Shaping a minibinder for a MobA-like NTP transferase domain

How does a small helical protein grip a surface where charged and greasy groups sit side by side? Our target, a MobA-like NTP transferase domain-containing protein, offers a helix that mixes leucines with acids and an arginine, bordered by loops rich in aspartate. Covering the hydrocarbon can pay, but taking water away from the neighbouring charges has a price.

The target sequence: MTAYDALVLAGGAARRLGGVDKPGLAVGGRTLLDRVLAACPDARTVVVVGPERPTERSDLHWTREDPPGGGPVAAVAAGLGQISADRVLLLAADLPFLDGRTVERLLDALAEHDGALLVDAGGRDQPLAGAYRSSALRAALGDLGEPVGLPLRRLLAPLRLVRLADPDGVSYDCDTWEDLELARLRDA

The starting binder, 94 residues long: GKEQIEQLAFYIFKAKMIAKVAAKTPESQKFFSEKFIDLVKKILEGPPLQELINMLLDIIRQAQKLAREQGDDDSLSRLQALEALVEQFKKENS

Modelled complex:
Amino acid sequence: MTAYDALVLAGGAARRLGGVDKPGLAVGGRTLLDRVLAACPDARTVVVVGPERPTERSDLHWTREDPPGGGPVAAVAAGLGQISADRVLLLAADLPFLDGRTVERLLDALAEHDGALLVDAGGRDQPLAGAYRSSALRAALGDLGEPVGLPLRRLLAPLRLVRLADPDGVSYDCDTWEDLELARLRDA
Amino acid sequence: GKEQIEQLAFYIFKAKMIAKVAAKTPESQKFFSEKFIDLVKKILEGPPLQELINMLLDIIRQAQKLAREQGDDDSLSRLQALEALVEQFKKENS
């Protein structure tokens, strides 16, 4: 098994839900962040980009983009500095149903491509539910110059991507209190 | 029962994901967001499963209407496929 690293983005503009830290909210007795971390137990290095929080795992590297709030491309740039594996997962911190099987699917599908990512039920790419070549991400970052304020689509545009269906809704994220309740009902 | 509610929740979030694409204006985004919020709240009140399924089908059909009006054939096709799944679920649990 070829090694991989994981990079979890936990500091975006949508980090809060009603004044509460969203990655710290629980589904089925585990925080959203811990559920994402549990999906990649075999990651050699796990980097979380965002404010440090209590987690079940203690083998994490914490970092932040400078300045904080610089957007998702800046967050990836900050985290890649601690990534050394050829393959890296890019993950949102609020995916309650991400699992090890899906991580394996993404890593396997990566193969000869620059990235593999899920496509949700609405047909939208989910770049923060994906696996990528570290070298391809670094090259794309280098070509962009200043990463602050850029959307992820700019980073991914030059990459050869494979898109995977998400029949089990693993890329479902939580944006409202009712989304969280729905996730809890599904997790029952 | 428990398994039916889990399956219903799965269909609800699929519908939500598709409606996010179909709802292209702030007004339509707010409309569907409120409909899904109301449905989730209703589940917690414990009404009959058939009532909850019918509420979901209503939301799906309203999203189909919007997609049709906008010429959004992709969203319409996805919503029609989901409607068929939810209708079958309704029939199996009647």

Every structure and binding effect here is computed, not measured. Each mutant is built on the template, meaning the best design so far, and judged against it.

We begin with K20Y/V40W. The binder's K20, on helix 1, forms a salt bridge with target D175, while V40, on helix 2, rests against target E181 and L182. How would you characterise the impact on the bound state? It is predicted to be greatly destabilised. No reliable pose emerges, so the lost charge pair, the bulky indole or both could be responsible.

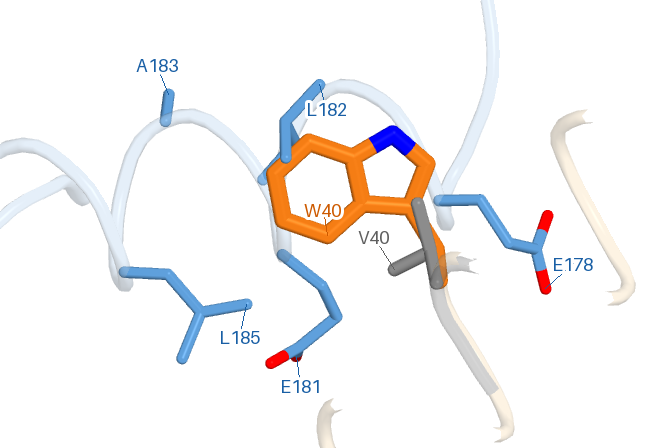
V40W laid onto the template's pose near target E181 and L182, with the old side chain gray, the new one orange and target residues blue. Here and below, any dashes link polar atoms that lie close in one sampled model; a bond that most other predictions lack is treated as absent in the text.

The binder's I43, on helix 2, lies against target L185. Does I43D leave binding intact? No, predicted binding is severely impaired. The mutant cannot be placed with confidence, plausibly because a carboxylate is a poor partner for leucine.

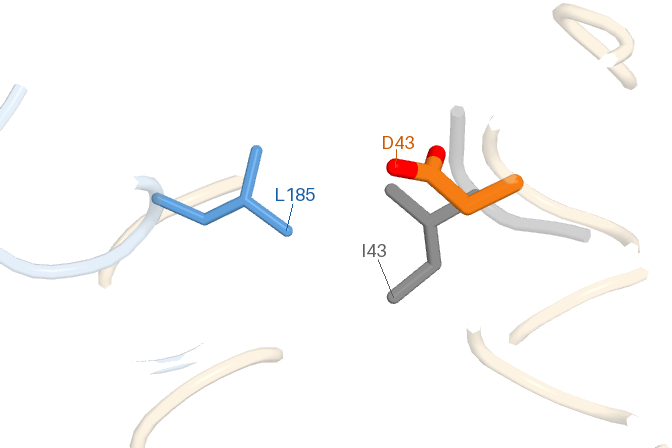
I43D laid onto the template's pose beside target L185.

On helix 1, E6 touches target A188. Is E6Q something I'd regret ordering? No, predicted binding improves, and this becomes the template. Q6 rests on target R186 and hydrogen bonds to the backbone of R186 and A188, while binder I5 picks up target L185. An amide can donate hydrogen bonds where a carboxylate cannot, which may explain the gain.

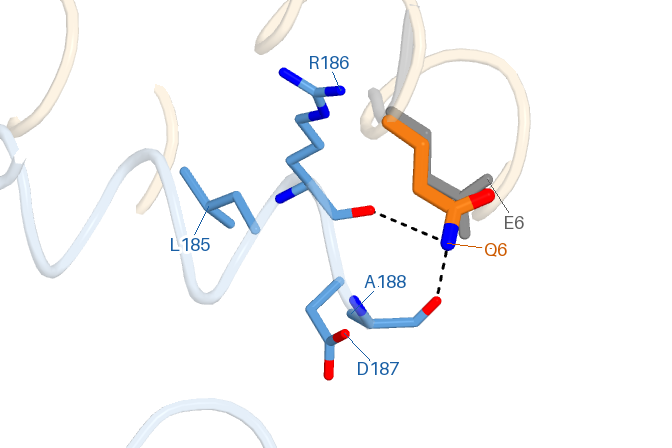
E6Q beside target L185, R186, D187 and A188.

Further along helix 1, I12 meets target L182 and K14 meets target A121. What does I12V/K14Q do to the bound state? The model has it stabilised, and both substitutions are carried forward. Each position keeps its partner; elsewhere, binder L44 gains contact with target E181 and L185, and Q6 loses its hydrogen bond to R186. These shifts offer no clear explanation, and neither substitution can claim the credit alone.

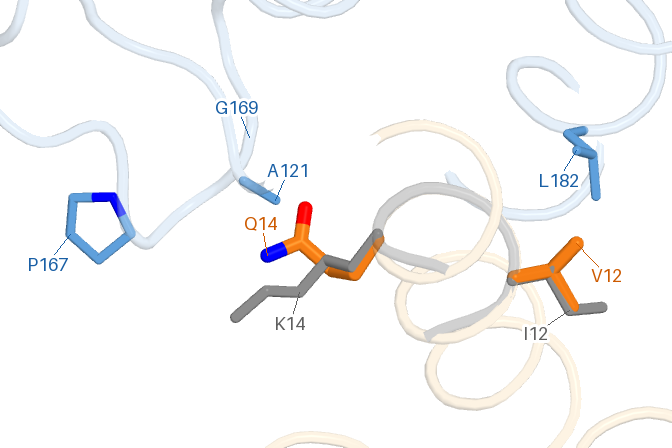
I12V/K14Q with target A121, P167, G169 and L182.

The binder's A9, on helix 1, nestles against target L185 and R186. Does binding survive A9D unharmed? No, it is predicted to be far weaker, and no dependable pose is found. Probably this spot has little room for a larger, charged group, even with an arginine nearby.

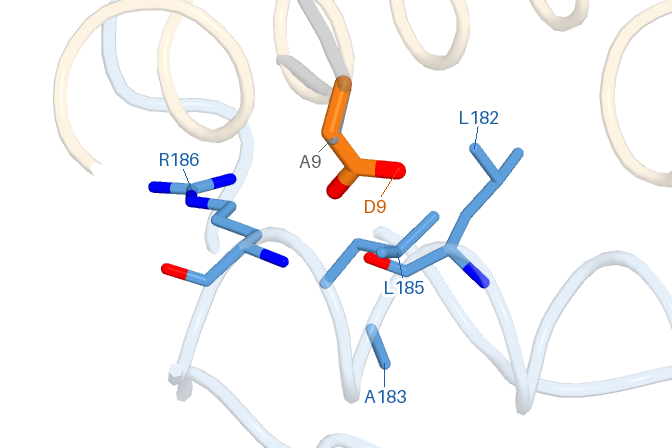
A9D laid onto the template's pose near target L182, L185 and R186.

Now take I5W/A9K, which changes that same alanine along with I5, a helix 1 neighbour touching target L185. Would I regret ordering it? Probably; predicted binding gets much worse. K9 keeps the alanine's partners and hydrogen bonds to the L185 backbone, but W5 finds no steady partner and binder K2 lets go of target A188. Crowding at position 9 would fit, though the tryptophan may share the blame.

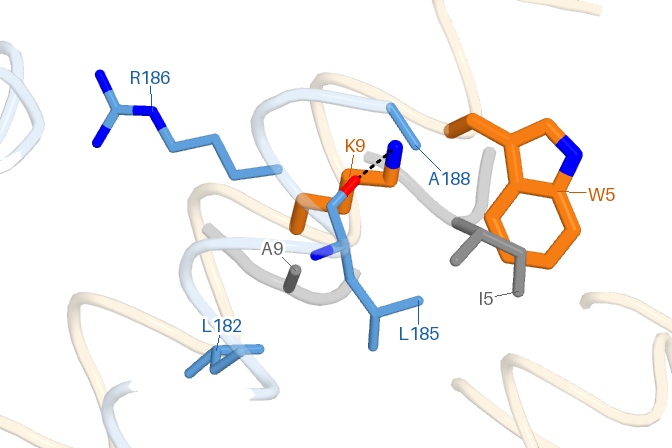
I5W/A9K with target L182, L185, R186 and A188.

Suppose we change only the isoleucine touching target L185. How would you describe the effect of I5N? The computed bound state is about as stable as before. N5 makes no lasting contact, suggesting that the isoleucine contributes little. The template keeps I5.

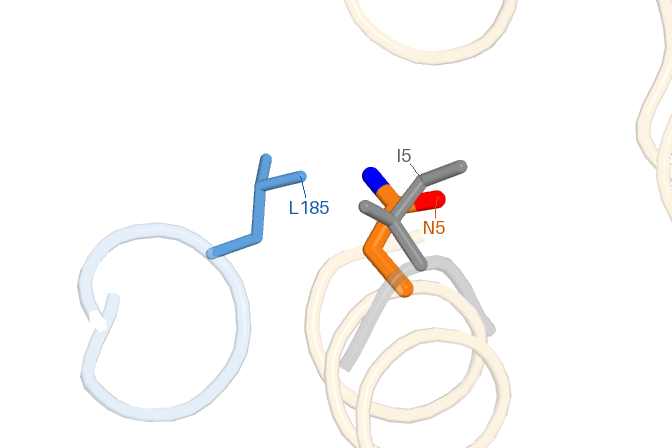
I5N near target L185.

On helix 1, K16 forms a salt bridge with target D179 and a hydrogen bond with target T176. Does K16N leave binding intact? No, predicted binding falls sharply. N16 still hydrogen bonds to D179, but the salt bridge is gone, as is a hydrogen bond from binder R78 to the target's A121 backbone. A short, neutral amide seems unable to replace a long cation at this acidic patch.

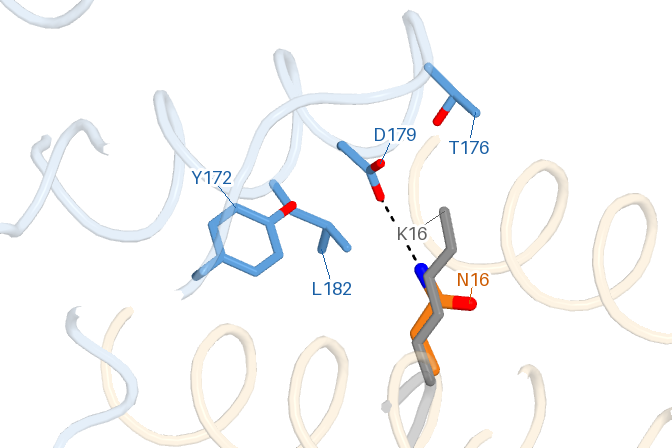
K16N with target Y172, T176, D179 and L182.

On helix 2, I37 leans on target E178. Would ordering I37V be a cause for regret? Not really; predicted binding is essentially unchanged, and the template stays. Valine still reaches E178, so the extra carbon appears dispensable.

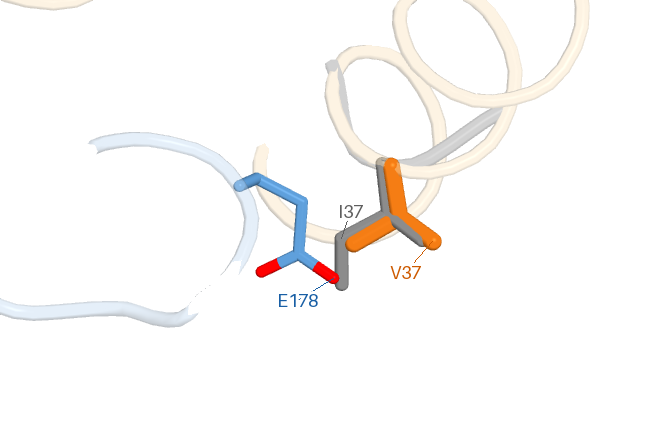
I37V beside target E178.

In the middle of helix 1, F13 contacts target Y172. How does the bound state respond to F13M? It is stabilised in the prediction, and M13 joins the template. Methionine touches target F97, Y172, L182, A183 and R186, while binder M17 gains contact with target D120 and A121. A flexible chain probably fits this largely hydrophobic recess better than a rigid ring.

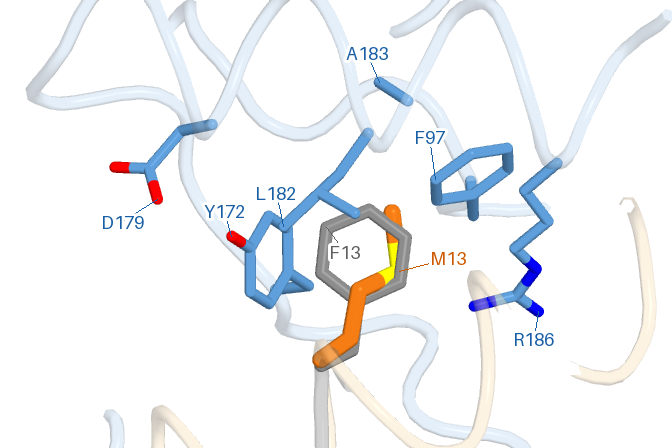
F13M among target F97, Y172, L182, A183 and R186.

A9D/D74R changes the alanine against target L185 and R186, together with a helix 4 aspartate that only grazes target G122. Is binding preserved? No, it is predicted to suffer badly. D9 sits against target L182 and L185, R74 holds nothing steadily, and binder I43 loses L185. Since A9D alone harms an earlier template, it is the likelier cause.

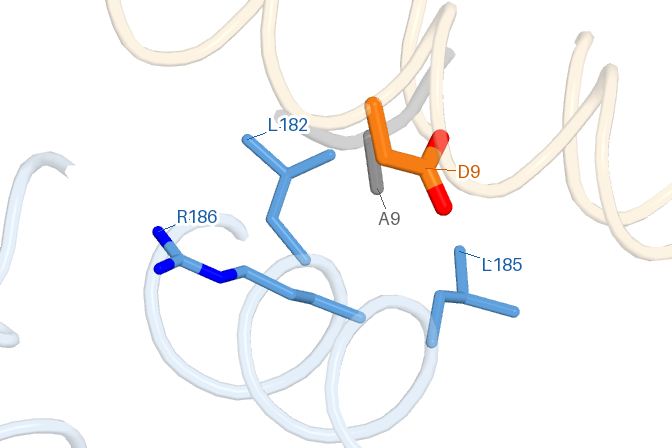
A9D with target L182, L185 and R186.

Consider Q6I/M17W, both on helix 1. Q6 touches target R186 and hydrogen bonds to the A188 backbone, while M17 lies over target D120, A121 and Y172. Would I regret this order? Probably; modelled binding gets worse. W17 adds a hydrogen bond to D120 and contact with target S171, but I6 retains only R186. The lost backbone bond may outweigh those additions, although the substitutions are not tested separately.

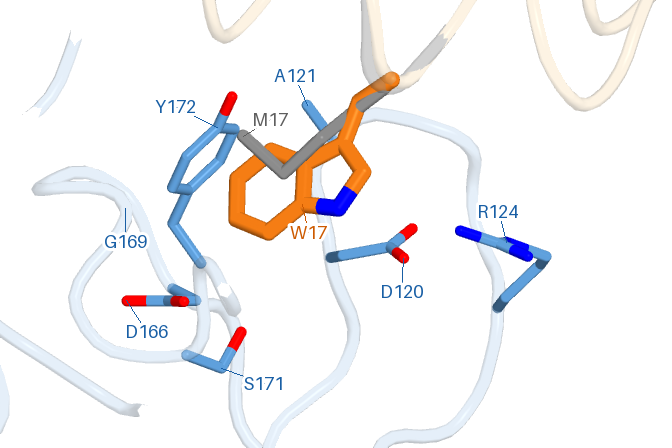
M17W near target D120, A121, S171 and Y172.

The binder's Q14 rests on target A121. What impact would you expect from Q14F? The predicted bound state is destabilised. F14 keeps A121 and also reaches target D168 and G169, so more contact need not help. Perhaps the ring shields D168 from water without offering a polar partner.

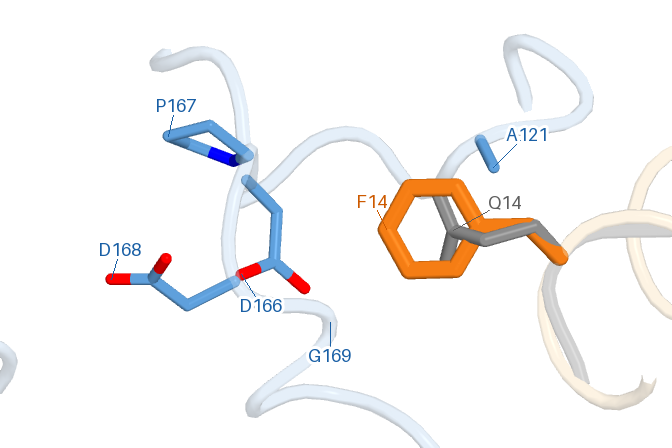
Q14F near target A121, D168 and G169.

On helix 2, L44 covers target E181 and L185. Does L44K leave binding intact? Yes, predicted binding is essentially untouched, and the template keeps its leucine. K44 stays against E181 but gives up L185, a contact that appears expendable from this position.

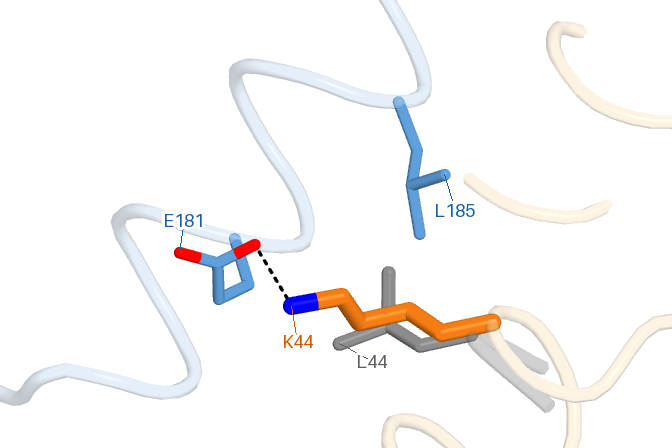
L44K beside target E181 and L185.

M13V/R78F alters the methionine in the target's recess and a helix 4 arginine that touches target G122 and hydrogen bonds to the A121 backbone. Is it an order I'd regret? Probably; computed binding is far worse. V13 reaches only target Y172 and L182, while F78 lies on target G122 and G123 without the hydrogen bond. An underfilled recess and a lost polar anchor are both plausible causes.

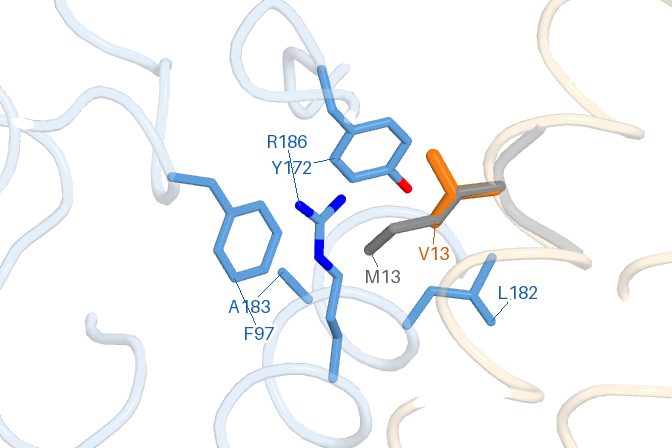
M13V among target F97, Y172, L182, A183 and R186.

With binder Q14 against target A121 and binder I43 against target L185, how would you characterise Q14P/I43V? The modelled bound state is strongly destabilised. V43 still meets L185, whereas P14 scarcely brushes A121. Proline may well distort helix 1, but we cannot rule out a cost from the valine.

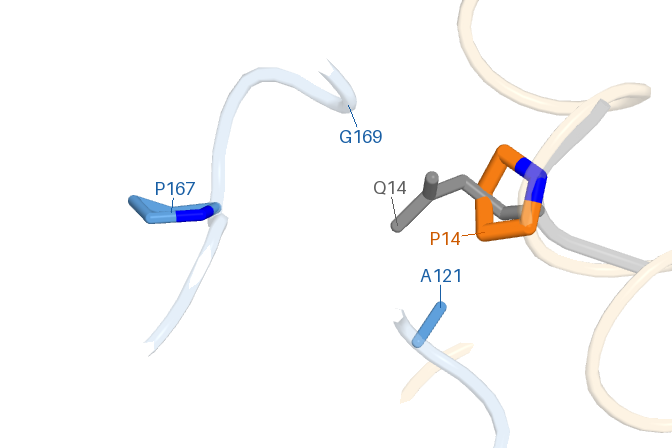
Q14P near target A121, P167 and G169.

Y11D/I37T changes a helix 1 tyrosine with no steady target contact and the isoleucine beside target E178. Does binding hold up? Yes, it is predicted to be about the same, and the template stays. D11 also lacks a steady partner, while T37 keeps touching E178 and adds a hydrogen bond, which may merely replace one to water.

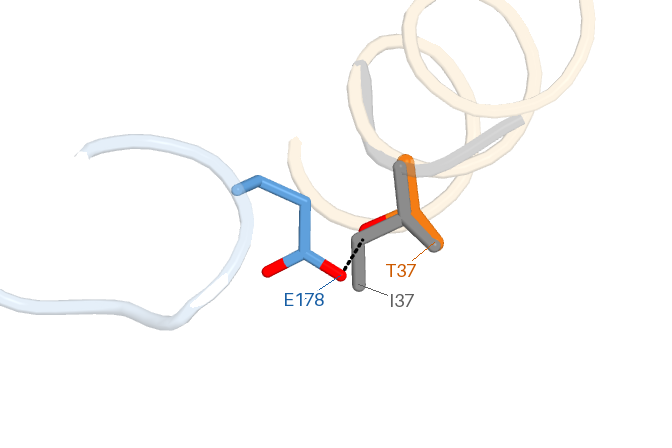
I37T beside target E178.

The best design overall therefore carries E6Q/I12V/F13M/K14Q. Its interface is confidently modelled, and its predicted binding is far better than that of the start.

Its sequence: GKEQIQQLAFYVMQAKMIAKVAAKTPESQKFFSEKFIDLVKKILEGPPLQELINMLLDIIRQAQKLAREQGDDDSLSRLQALEALVEQFKKENS

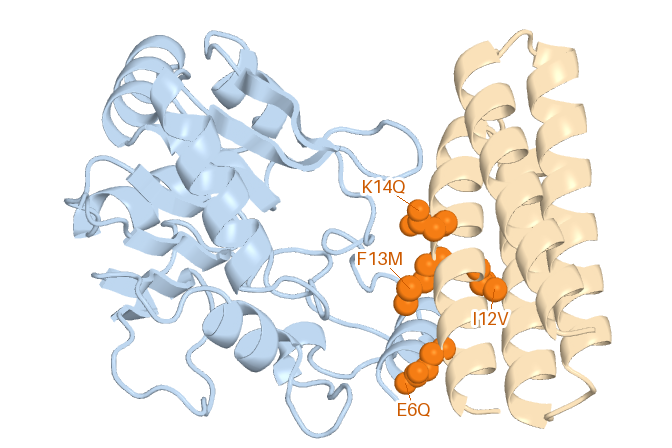
The whole final complex, with the target pale blue, the binder pale orange and the side chains of E6Q/I12V/F13M/K14Q as orange spheres.

So what does this target want from a binder? The predictions favour an interface carried by helix 1: a small alanine at 9 against target L185 and R186, a flexible methionine at 13 in the recess by F97 and Y172, and a lysine at 16 paired with D179. They also favour glutamine at 6, within hydrogen bonding reach of the target backbone, and a hydrophobic side chain at 43 on helix 2, over L185. Binder V12 and Q14 are supported as a pair, while K20, V40 and R78 seem worth keeping, on the evidence of double mutants only.

Binder positions 5, 11, 37 and 44 can accept polar replacements with little predicted effect. The things to avoid are larger, charged side chains at 9, an acid at 43, a short neutral residue at 16, and phenylalanine or, probably, proline at 14.